# Fitting a nanobody to ATP phosphoribosyltransferase

An isoleucine projects from a β-strand of ATP phosphoribosyltransferase from Lactobacillaceae, in a hydrophobic patch bordered by charged loops. This patch is the site for the nanobody examined here. Every structure and outcome below is a computer prediction, untested by experiment.

Target sequence: ILVNIESYKKCSSAISLQGREKSVRKSSIRANYALPAVGAALGVDNLMDLSRSREDDQPVTFVLAKGRVADAVLPILKQAGVDVSSLDDRQRRLIFQSDNKQLAFILVKSQDVVKYLDRGIGDVGIVGSDVLAELDQFTHYNMLDLKTGQAKFILASLPTWNMSRTDRKKIATKYPQVTKRYFEAKGEDVEMIKLEGSVELAPLTGLADAIVDLTETGRTLAENHLQIFEDISTISTRLVVTPNALRRHEEVIKQLLQSLQTQLVKGEKYDN

Starting nanobody: EVQLVESGGGLVQAGGSLRLSCVASGITGELLFLAWYRQPPGNERDWVATIFFRRKAYADSVKGRFTVSRDNAKNTLYLQMNSLEPEDTATYYCWDFDNEIWGQGTLVTVSS

Residues are numbered sequentially along each chain, without an antibody scheme, which makes that isoleucine the target's I95. Each variant makes one change to the working design, the best nanobody so far, and is compared with it.

## F53S

In CDR2, F53 rests against the target's P59, Q97 and A104. What happens if it becomes serine?

Predicted binding is reduced, so F53 stays. Serine only grazes the target's Q58, and the binder's L32 loses contact with I95. A small polar side chain probably covers too little of this surface.

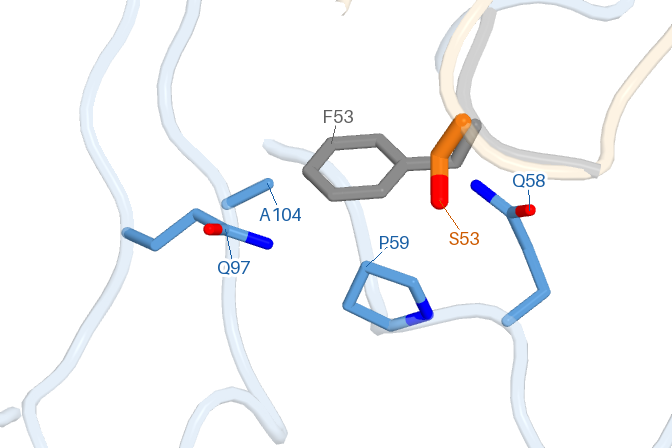
F53S, with the old side chain in gray, the new one in orange and target residues Q58, P59, Q97 and A104 in blue. These views use one predicted model apiece and draw its polar contacts as dashes; the text counts only contacts that most of the models share.

## F33D

F33 in CDR1 touches the target's I95, I106, Y116 and I121. How does aspartate fare there?

The calculation strongly disfavors it, and the change is dropped. No reliable pose emerges to show new contacts, but burying a charge among hydrophobic side chains is likely to be costly.

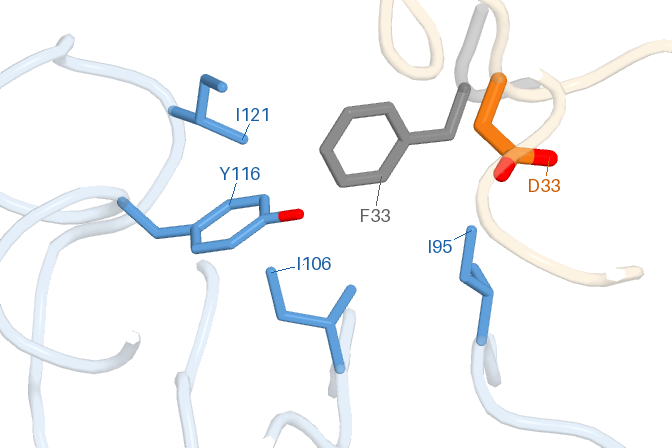
F33D beside target residues I95, I106, Y116 and I121.

## R55E

R55 in CDR2 forms a salt bridge with the target's D123 and hydrogen bonds with the loop backbone at Q58, P59, G120 and I121. It also lies near the target's positive R248. What does a switch to glutamate do?

Predicted binding is greatly reduced, and arginine remains. The variant cannot be placed with confidence. Glutamate presumably repels D123, and its side chain cannot donate hydrogen bonds to backbone carbonyls.

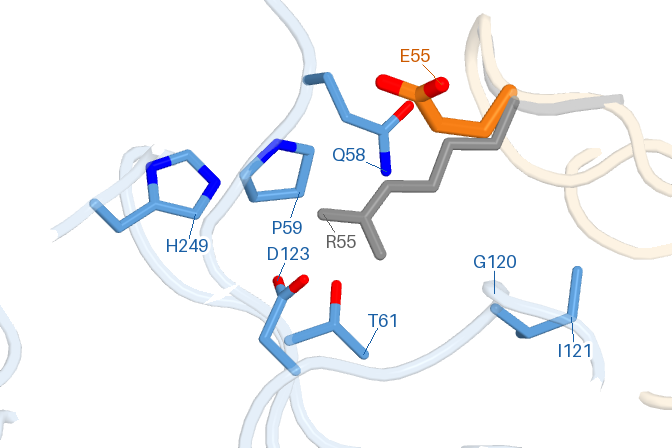
R55E laid onto the earlier design's pose, with target residues including Q58, G120, I121 and D123.

## L32R

L32 in CDR1 leans on the target's I95. What if it becomes arginine?

This variant is expected to be a weaker binder and is set aside. Arginine still touches I95, so the contacts alone do not explain the result. A charged group may suit this nonpolar neighbor less well.

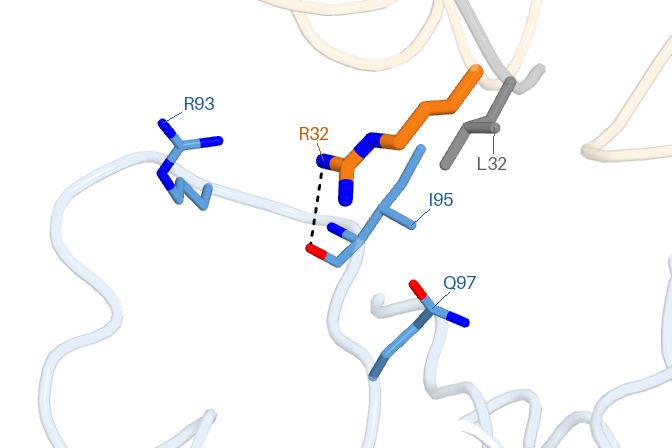
L32R near target residues R93, I95 and Q97.

## F97I

F97 in CDR3 sits against the target's L94, I95, I106 and V108. How does isoleucine compare?

It is disfavored by the calculation, so F97 is kept. Isoleucine touches I95 and the target's Y116 but gives up L94, I106 and V108, while the binder's F52 picks up I95. The shorter, branched side chain seems unable to span the patch as the ring does.

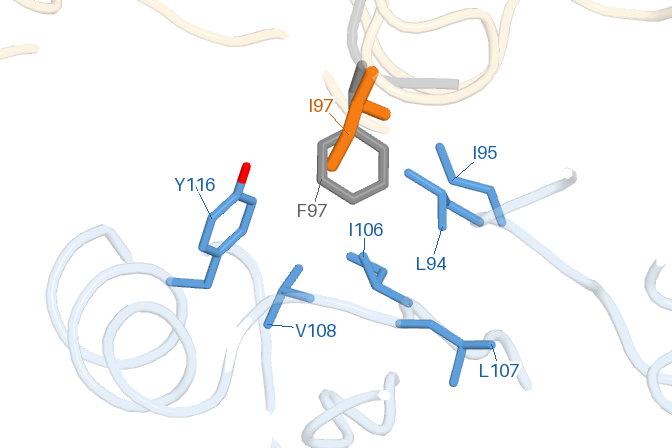
F97I among target residues L94, I95, I106, L107, V108 and Y116.

## F53P

What follows when proline replaces F53, the ring lying against the target's P59, Q97 and A104?

A much weaker binder is expected, and the change is discarded. There is no dependable pose to inspect. Proline restricts the backbone and lacks an amide hydrogen, so it may distort CDR2 as well as removing the ring's contacts.

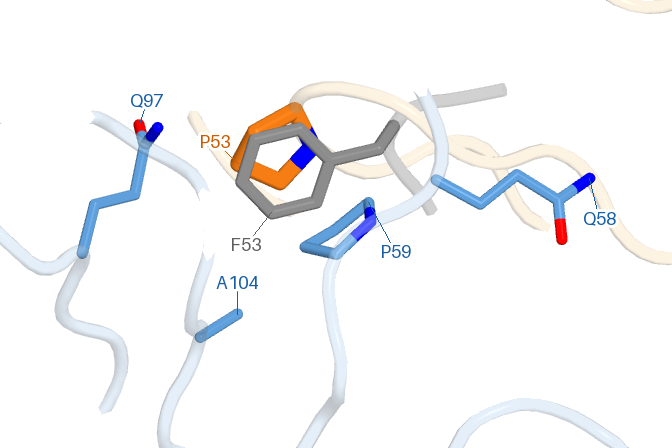
F53P with target residues Q58, P59, Q97 and A104.

## R54D

R54 in CDR2 lies along the target's D57 and makes a backbone hydrogen bond to Q58. What is the effect of aspartate here?

Predicted binding is sharply reduced, so R54 stays. Aspartate merely brushes Q58. Elsewhere, the binder's Y37 gains a hydrogen bond to the target's R119, and the binder's D98 loses one to the I95 backbone. Repulsion from the acidic D57 is a plausible cause of the decline.

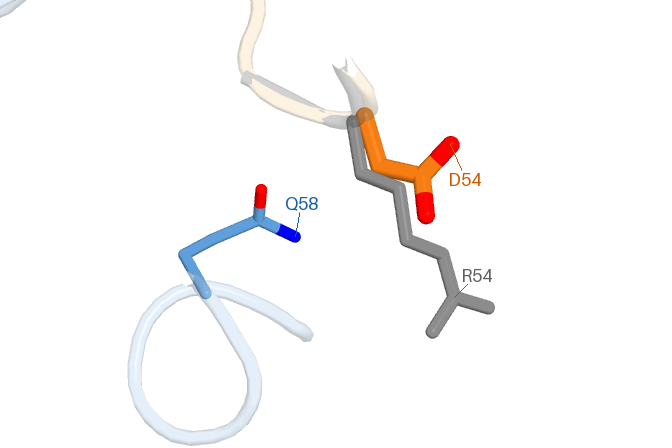
R54D near the target's Q58, with the old binder laid onto the new pose.

## F53A

How does the design respond if F53, in contact with the target's P59, Q97 and A104, becomes alanine?

The calculation disfavors the change, and it is not kept. Alanine finds no lasting contact, although the binder's L32 and R54 now rest on Q97 and Q58, respectively. As with serine, the side chain is probably too short.

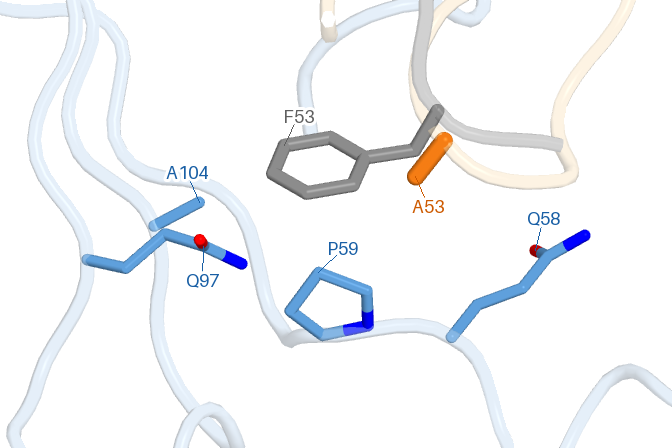
F53A alongside target residues Q58, P59, Q97 and A104.

## F53L

What if leucine takes the place of F53 against the target's P59, Q97 and A104?

Predicted binding is improved, and F53L enters the working design. Leucine touches Q97, and the neighboring binder residue F52 now reaches I95 and A104. Leucine may be long enough to meet the target while leaving F52 room to settle. The binder's Y37 and D98 gain and lose the same hydrogen bonds as with R54D, so that exchange alone is unlikely to explain the improvement.

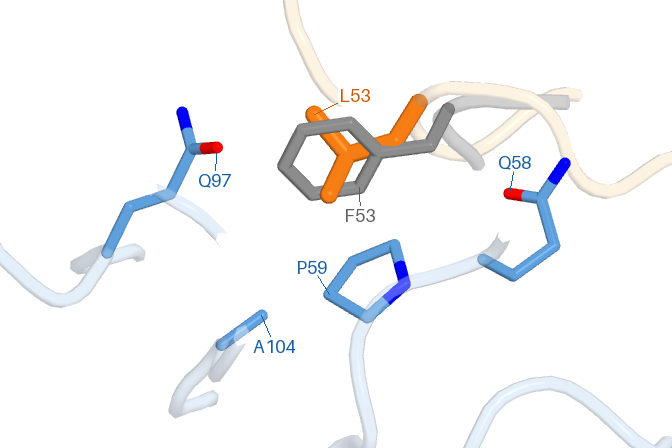
F53L facing target residues Q58, P59, Q97 and A104.

## D98K

D98 in CDR3 hydrogen bonds to the backbone of the target's L94 and touches I95. How does lysine behave there?

The variant is expected to be a far weaker binder, so D98 is retained. Lysine makes no consistent contact, and the binder's E100 comes away from L94. Aspartate can accept a hydrogen bond from a backbone amide while lysine's charged tip cannot, which probably matters here.

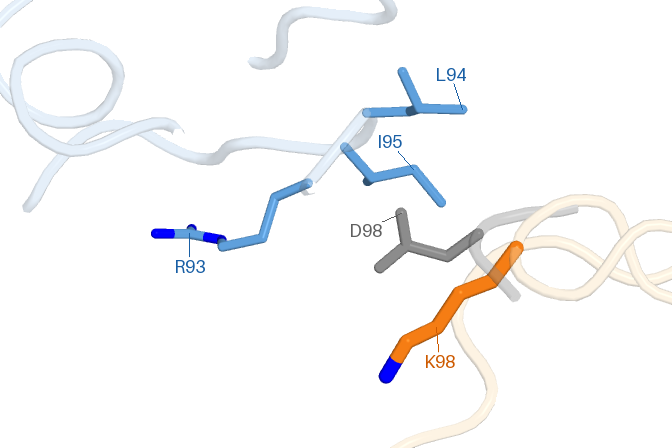
D98K beside target residues R93, L94 and I95.

## F52L

F52 in CDR2 now meets the target's T61, I95, A104, I106 and I121. What comes of changing it to leucine?

Predicted binding is essentially unchanged, and the working design keeps F52. Leucine retains only I106 and I121, and the binder's D98 and E100 lose their links to the target's L94. The contacts do not explain why this costs so little, though covering those isoleucines may be enough.

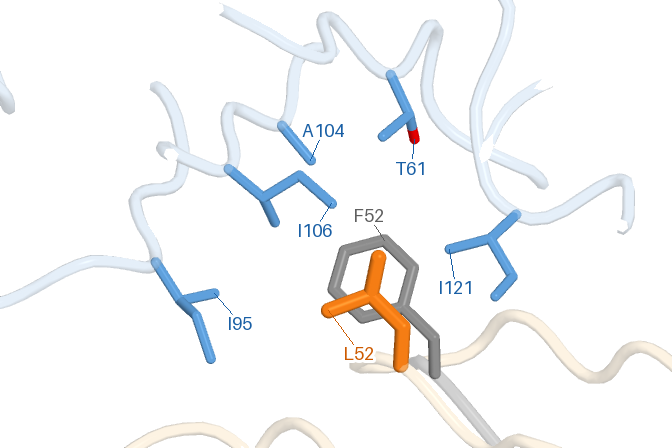
F52L among target residues T61, I95, A104, I106 and I121.

## F33M

How does methionine do in place of F33, which contacts the target's I95, I106, Y116 and I121?

It is favored by the calculation, and F33M joins F53L in the working design. Methionine keeps I95, I106 and I121 but no longer touches Y116. No added contact accounts for the gain. Its flexible chain may fit the isoleucines better than a rigid ring while staying nonpolar, unlike aspartate.

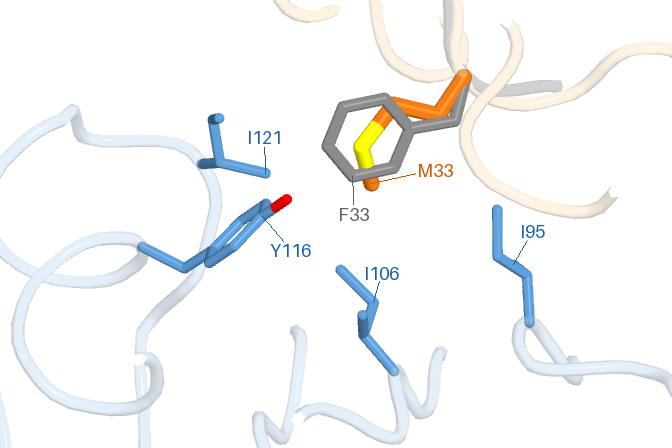
F33M with target residues I95, I106, Y116 and I121.

## F97W

F97 now lies against the target's L94, I95, I106, V108 and Y116. What happens with tryptophan?

Predicted binding is greatly reduced, and phenylalanine stays. Tryptophan holds only I95 and Y116. The binder's M33, Y37 and F52 lose contact with I121, R119 and I95, respectively, while its A57 meets R119 and I121. The larger ring appears to shift the interface. Together with F97I, this suggests a space closely matched to phenylalanine.

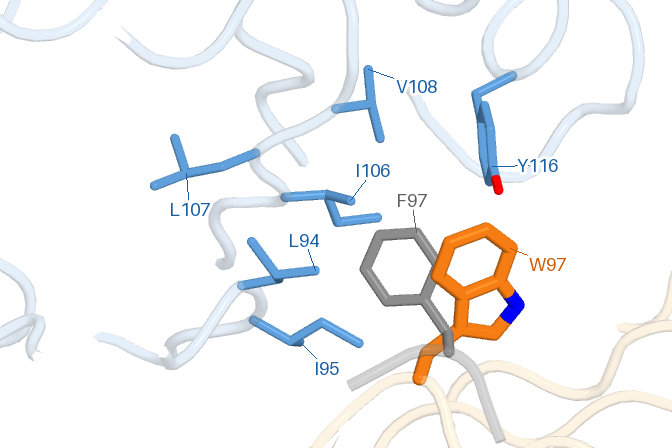
F97W among target residues L94, I95, I106, L107, V108 and Y116.

## F52N

In the working design, F52 touches the target's T61, I95, I106 and I121 and has a backbone hydrogen bond to Q58. What does asparagine do here?

A weaker binder is expected, so F52 remains. Asparagine only skims I95 and I106. The binder's M33, L53 and R54 lose their packing against I121, P59 and D57, respectively, although its R55 reaches the target's G122. Since leucine is tolerated, the position seems to need hydrophobic bulk more than an aromatic ring.

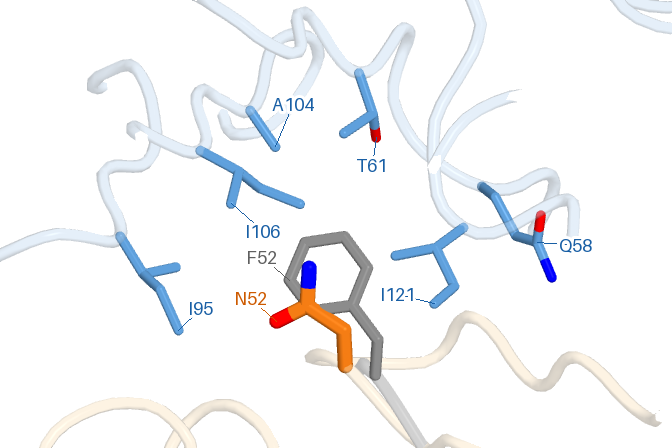
F52N near target residues Q58, T61, I95, A104, I106 and I121.

## The design with F53L and F33M

The best design carries F53L and F33M. It is expected to be a much stronger binder than the starting nanobody, and its interface is predicted with confidence.

Final sequence: EVQLVESGGGLVQAGGSLRLSCVASGITGELLMLAWYRQPPGNERDWVATIFLRRKAYADSVKGRFTVSRDNAKNTLYLQMNSLEPEDTATYYCWDFDNEIWGQGTLVTVSS

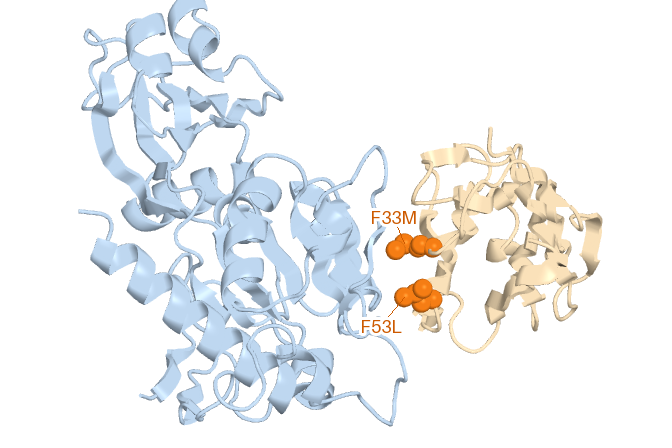
The whole final complex, with the target in pale blue, the binder in pale orange and the side chains changed by F33M and F53L as orange spheres.

## What does this target want from a binder?

The predictions favor well-fitted hydrophobic side chains over the target's I95, I106 and I121. On the binder, that means methionine at 33, phenylalanine or leucine at 52, and phenylalanine at 97. Beside the target's P59 and Q97, they prefer leucine at 53.

Around that core, they favor the binder's R54 by the target's D57, where it forms a salt bridge in the final model, R55 by D123 and the nearby loop backbone, and D98 at the backbone of L94.

They disfavor reversing any of those charges, placing arginine at 32 or aspartate at 33, and using asparagine at 52. They also argue against very short side chains or proline at 53, and against either isoleucine or tryptophan at 97, where shape seems to matter as much as hydrophobicity.